A histidine flanked by methionines sat on the strands of our target, the copper chaperone PCu(A)C from Pseudomonadota, and across that patch lay a helical minibinder of 63 residues. Every structure and change in binding described here was computed, and none was measured.

The target sequence: MKTKTILTAAALALASALTHAHSFKVGDIDIGHPYARATGPGQPTGGGYLKLENKGRDDRLVSARAAVSASVELHSMTMEGDVMRMRQVEGVALPAGQTVELKPGGYHIMFVGLKAPLKDGDKFPMTLKFEKAGEVEVTVNVEAPKAGAAAEHKH

The starting binder: VEREKERVIRELERRVARKSPKLRRRFRRFIRRLKHSGADEYRRMSLLELHHFLQEYIDWYEQ

Predicted structure:
């Protein structure tokens, strides 16, 4: 009986740890897979990405903080005609019941003035601030670019 | 400042060339469009902004 109980408890703890490592929650906002791209030598900025599923009322991601850089900014990239533009934004709107994805070439987090390179496999804490849901700390996983699969051309 | 922007572009091109000839061709095409159709945006960018912008393009293409 004790052996079965121990195995069951270990399995639940392992599943919970994996879930918390890849998803987070604040109020009615689910935060999926916070990651950053690994950086090259001397690269002054990093990019951060995640998915925000807002199951609650209208909200807004207003800021982020992380110790890996001198500052953290929210940015967008958009197509205006045949020209791609990048702009800093004051926040990312999260309409009630919608999922908003921060991804390369779209809304994203910019780590400005990196203190050290972001290496594949690194993890670091980042605090997100939402206008209504409040603050939450997430763990950001640093990931290398995916080989081959990156040839899926969405431009 | 233009000389330094060209240096950033060449460095990133060298990095993408090591990954994929296809990515290098897409990157070169993106640069030509930026300098032609987006010349005002290109001129306005700081070096840091340009570096991040081009890295975001590379990451977007590779996702």
């Amino acid at each position: 009986m004790k052996t079965k109980t121990i195995l069951t408890a270990a399995a639940l703890a392992l599943a919970s740890a994996l879930t918390h490592a890849h998803s987070f929650k604040v109020g009615d906002i689910d935060i999926g897979h916070p990651y950053a791209r690994a950086t090259g030598p001397g690269q002054p900025t990093g990019g951060g990405y995640l998915k925000l599923e807002n199951k609650g009322r209208d909200d807004r991601l207003v800021s982020a903080r992380a110790a890996v850089s001198a500052s953290v900014e929210l940015h967008s990239m958009t197509m205006e005609g045949d020209v791609m533009r990048m702009r800093q934004v004051e926040g990312v709107a999260l309409p009630a019941g919608q999922t908003v994805e921060l991804k390369p070439g779209g809304y994203h987090i910019m780590f400005v003035g990196l203190k050290a390179p972001l290496k594949d496999g690194d993890k670091f804490p980042m605090t997100l601030k939402f206008e209504k849901a409040g603050e939450v700390e997430v763990t950001v996983n640093v990931e290398a670019p995916k080989a081959g699969a990156a040839a899926e051309h969405k431009h | 400042v233009e000389r330094e922007k060209e240096r950033v572009i060449r460095e990133l091109e060298r990095r993408v060339a090591r990954k994929s000839p296809k990515l290098r061709r897409r990157f070169r095409r993106f640069i030509r469009r930026l300098k032609h159709s987006g010349a005002d945006e290109y001129r306005r960018m700081s070096l840091l902004e340009l570096h991040h912008f081009l890295q975001e393009y590379i990451d977007w293409y590779e996702q």

That histidine was the target's H108, with M77, M86 and M110 nearby. The binder's fourth helix covered them, while its second and third helices met the target's stretch from D82 to R87. Each mutant was made from, and compared with, the best design so far, which I'll call the reference.

E41T/H51N was predicted to weaken binding greatly. In the binder's third helix, E41 had formed salt bridges with target R85 and R87, and in the fourth, H51 had rested against target P44. The mutant could not be placed reliably, and neither substitution could be blamed alone.

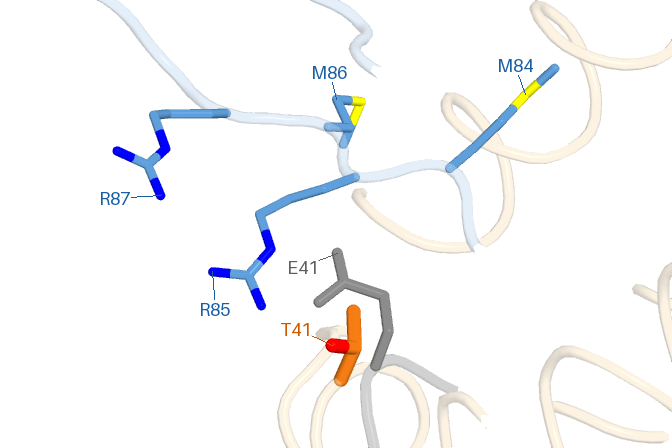
E41T is shown near target R85 and R87, with the old side chain gray, the new one orange and target residues blue. Each close-up shows one of several predicted models, with close polar atoms joined by dashes; the text goes by what most predictions agree on, which may be fewer bonds.

With H52M, computed binding fell steeply. The binder's H52, on the fourth helix, had hydrogen-bonded to target T45 and H108 while nestling against M86 and M110. Methionine offered greasy bulk without the ring's polar nitrogens, which may explain why no convincing complex emerged.

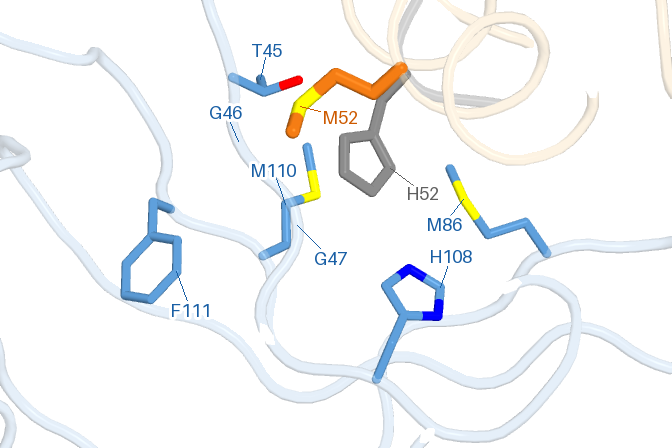
H52M is laid onto the reference pose, among target T45, M86, H108 and M110.

F30R also ranked far lower. F30, on the binder's second helix, had lain against target M84. The mutant's position was uncertain, but a charged side chain was presumably a poor partner for that methionine.

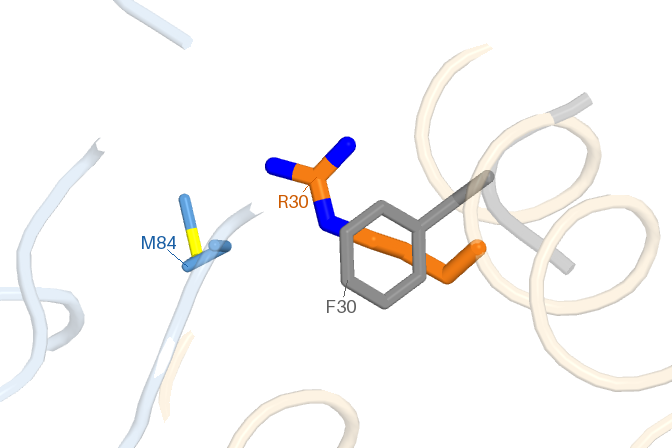
F30R is laid onto the reference pose, beside target M84.

E56Q was predicted to strengthen binding, and it became the reference. Like the glutamate, this fourth-helix glutamine hydrogen-bonded to target Y49 and the backbone of G105, and touched M77 and H108. With the contacts so similar, the likely advantage was a neutral amide, which costs less to shield from water than a charge.

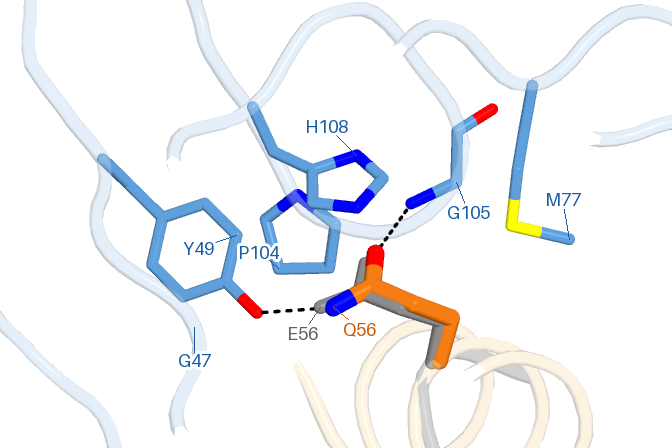
E56Q is shown with target Y49, M77, G105 and H108.

The modelled interface deteriorated with S37V/E49M/Q56S. The valine met target V83, and the methionine reached target H75, M86 and M110. But the short serine lost the glutamine's hydrogen bonds, and binder D59 lost its salt bridge to target R37. Those losses may have outweighed the added packing.

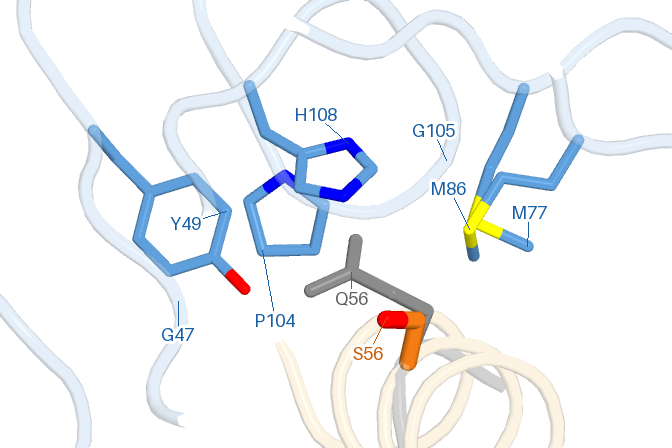
Q56S is shown with target Y49, M77 and H108.

W60Y ranked lower. Near the end of the fourth helix, either ring lay against target P104 and G105. Tyrosine added a hydrogen bond to the backbone of target H155, while binder Q56 lost its own to target G105, perhaps an unfavorable trade.

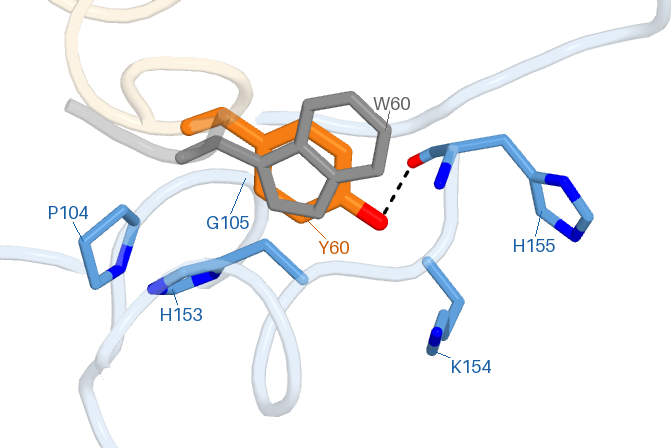
W60Y appears beside target P104, G105 and H155.

Q56F was predicted to diminish binding severely and gave no dependable arrangement. Phenylalanine could not supply the amide's hydrogen bonds to target Y49 and G105, and its ring may have been too large for the space.

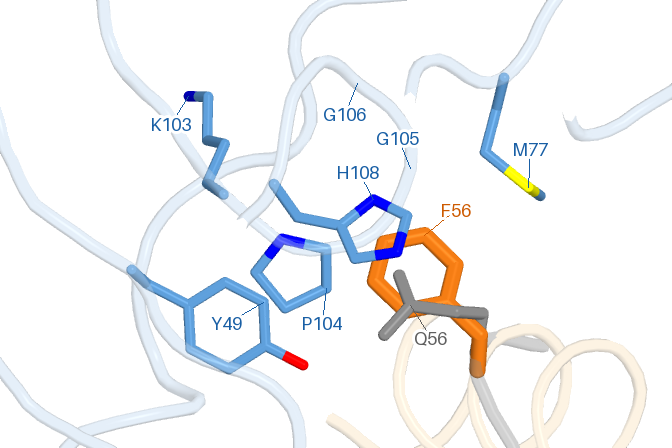
Q56F appears among target Y49, M77, G105 and H108.

H52T sent computed binding far down, again without a settled pose. Threonine was polar, but probably too short to link target T45 and H108. Together with H52M, this suggested that the site called for both histidine's reach and its hydrogen bonding.

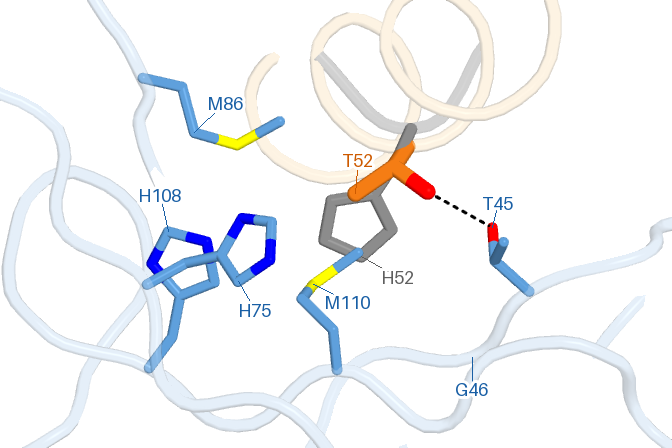
H52T is shown with target T45, M86, H108 and M110.

The modelled interface improved with G38Q, which was carried forward. In the loop after the binder's second helix, glycine had only grazed target V83. Glutamine reached the backbone of target M84 with a hydrogen bond, a plausible source of the gain, although packing around target M77 also shifted and binder Q56 lost its bond to target G105.

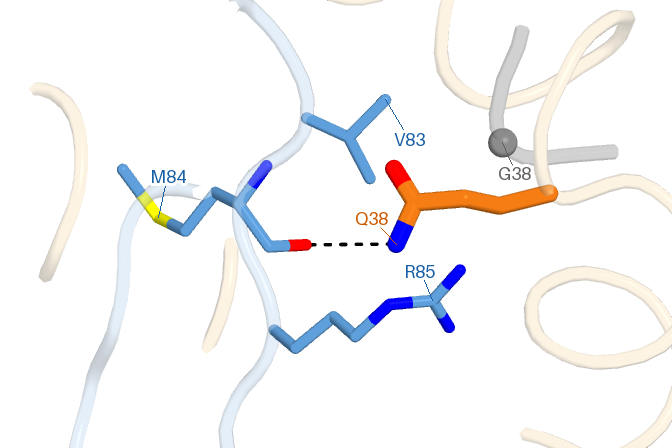
G38Q is shown alongside target V83, M84 and R85.

V1S/I31V ranked higher and became the reference. Neither position, at the binder's amino terminus and in its second helix, touched the target consistently before or after. Elsewhere, binder F53 and Q56 regained target M77 while other contacts lapsed, leaving the result without a clear explanation.

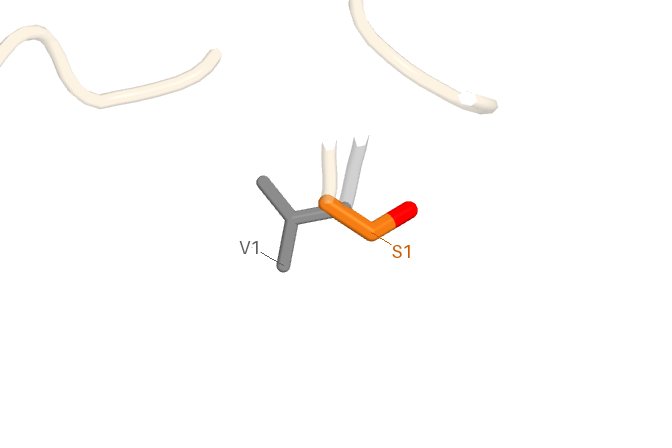
V1S is shown with no target residue close enough to draw.

W60K left computed binding essentially unchanged. Lysine kept contact with target G105 and exchanged P104 for M84, so its long chain may have stood in for some of the ring's packing. The reference kept its tryptophan.

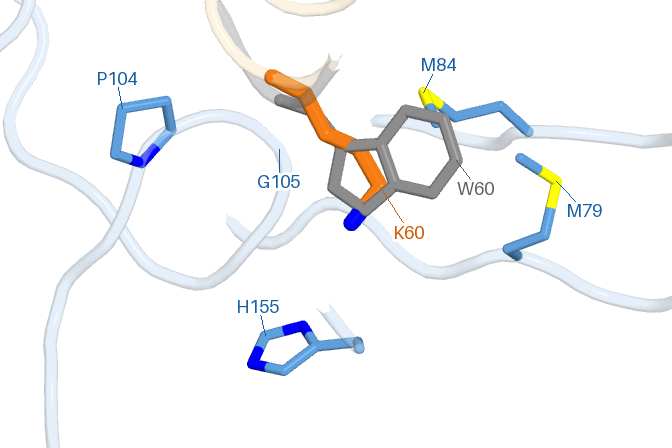
W60K appears near target M84, P104 and G105.

D59M was predicted to weaken binding markedly. On the fourth helix, aspartate had formed a salt bridge with target R37. Methionine still touched target R37 and P104 and added Y49, but bringing bulk here while removing the arginine's charged partner apparently cost more than it returned.

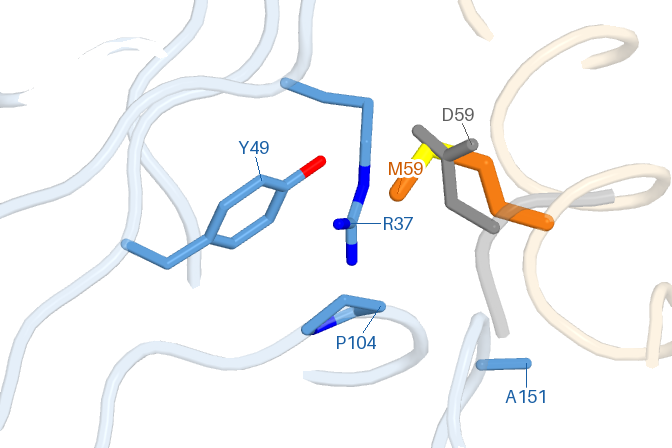
D59M is shown with target R37, Y49 and P104.

S37K/F53V/D59A was predicted to boost binding, and all three substitutions entered the reference. On the binder's second helix, K37 made a salt bridge to target D82, where serine had lacked a lasting contact. On the fourth, V53 kept target M84 and M86 but gave up M77 and R85. Alanine, like methionine, lost the bridge to target R37, yet this time binder E62 took it over, possibly making the loss affordable. No single substitution could be credited.

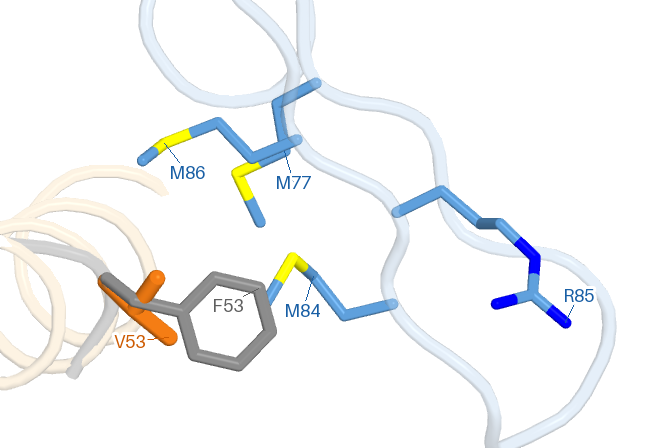
F53V is shown with target M77, M84, R85 and M86.

Q55R ranked far lower. The fourth-helix glutamine had hydrogen-bonded to target Q43. Arginine preserved that bond and added one to the backbone of target A38, but it brought positive charge close to target R37, and repulsion probably dominated.

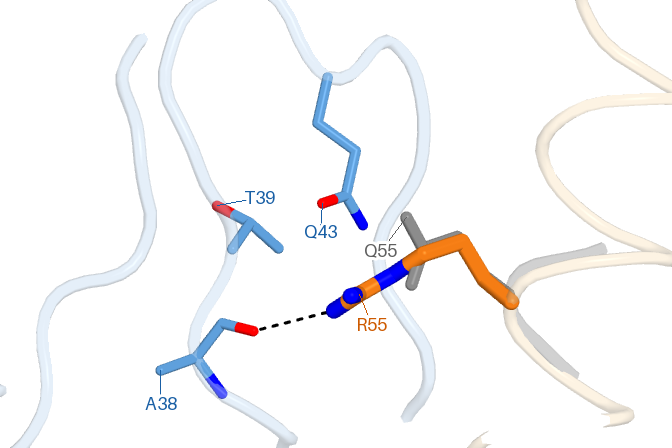
Q55R appears beside target A38, T39 and Q43.

With A59Q/W60Y/E62V, the modelled interface deteriorated sharply. The glutamine gained a hydrogen bond to target Y49, but both it and the tyrosine let go of target P104. The valine lost the glutamate's contact with target P145 and its salt bridge to R37. Leaving that arginine unpaired was a plausible cause, though W60Y had already ranked lower alone.

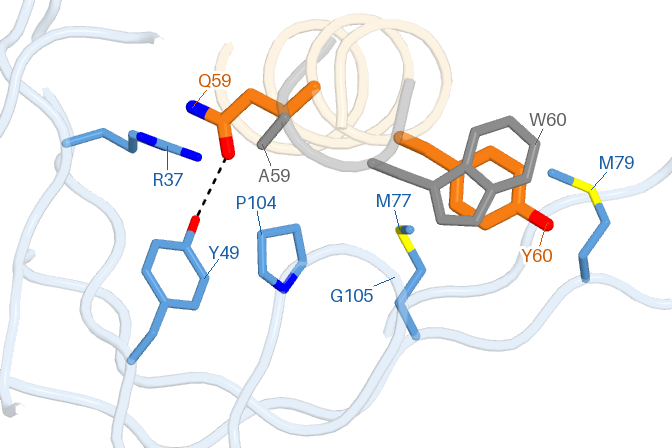
W60Y and A59Q are shown with target R37, Y49, P104 and G105.

K37L/V53L ranked about level, so the reference stood. Binder L37 traded the salt bridge with target D82 for packing against V83, while binder L53 touched target M84 and M86 as valine had. The exchanges seemed roughly to balance.

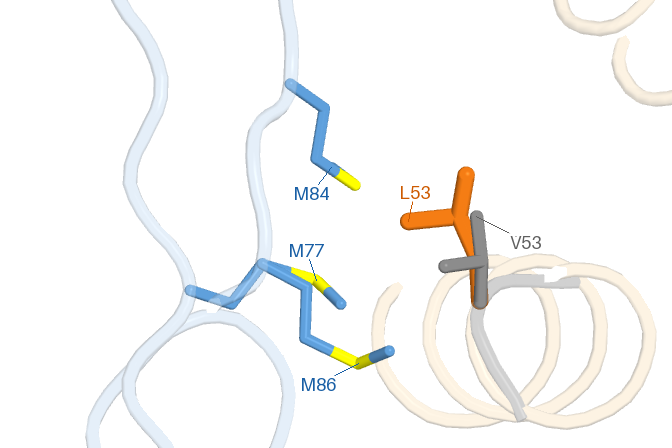
V53L appears among target M77, M84 and M86.

R33Q/E41D/I58L made little difference to computed binding and was not kept. On the second helix, glutamine still touched target D82 without arginine's salt bridge, perhaps because binder K37 was enough to hold that region. The shorter acid at binder position 41 still paired with target R85, and position 58 remained at the fringe of target R37.

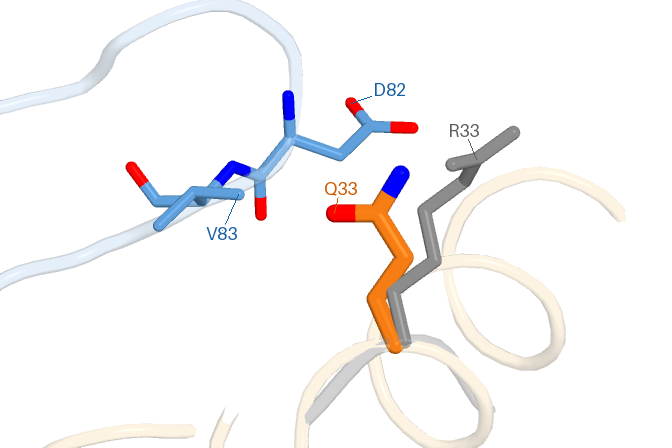
R33Q is shown near target D82 and V83.

The modelled interface likewise held steady with R15V/R33H, and the reference stayed. In the first helix, valine lost arginine's packing and backbone hydrogen bond with target P41. The histidine touched target D82 and V83 without a salt bridge. Neither binder arginine seemed essential.

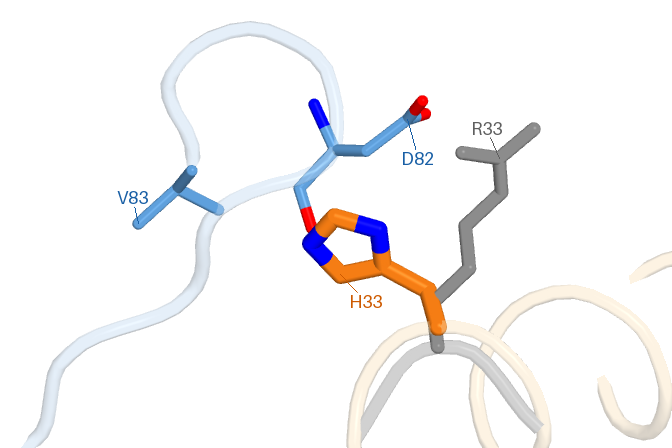
R33H is shown near target D82 and V83.

V53I/Q63Y was predicted to diminish binding greatly. Isoleucine kept target M84 but lost M86. At the binder's carboxyl terminus, tyrosine gave up hydrogen bonds with target P104 and K154 and settled against Y35, R37 and E143 through P145. Either loss could have mattered, and the new packing evidently did not compensate.

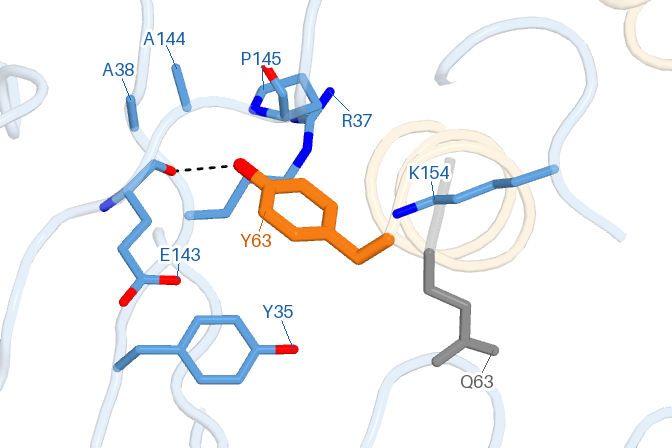
Q63Y appears with target Y35, R37, E143, P145 and K154.

The best design overall therefore carried V1S/I31V/S37K/G38Q/F53V/E56Q/D59A. It ranked far above the start, and its interface was predicted with confidence.

Its sequence: SEREKERVIRELERRVARKSPKLRRRFRRFVRRLKHKQADEYRRMSLLELHHVLQQYIAWYEQ

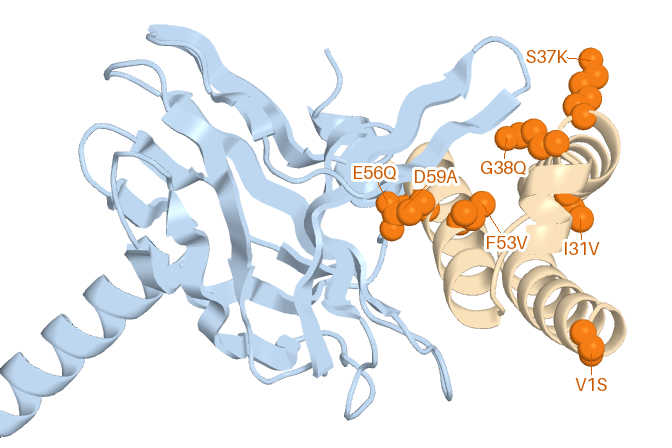
The whole final complex is shown with the target pale blue, the binder pale orange and side chains that differ from the start as orange spheres.

So what did this target want from a binder? At the center, the predictions favored polar side chains that fit: histidine at binder position 52, linking target T45 and H108, and glutamine at 56, bonding to target Y49. Beside them they favored hydrophobic cover for target M84 and M86, from binder F30 and a residue such as valine or leucine at 53, along with a glutamine at 38 to reach the target's backbone.

At the rim, the higher-ranking designs offered target R37 an acid, from binder position 59 or 62, and kept another at 41 for target R85. The binder's basic residues at 15, 33 and 37 appeared more negotiable, and position 60 accepted tryptophan or lysine more readily than tyrosine. The predictions argued against arginine at binder positions 30 or 55, a bulky ring at 56, and giving up the central hydrogen bonds or the partner of target R37 merely to add packing.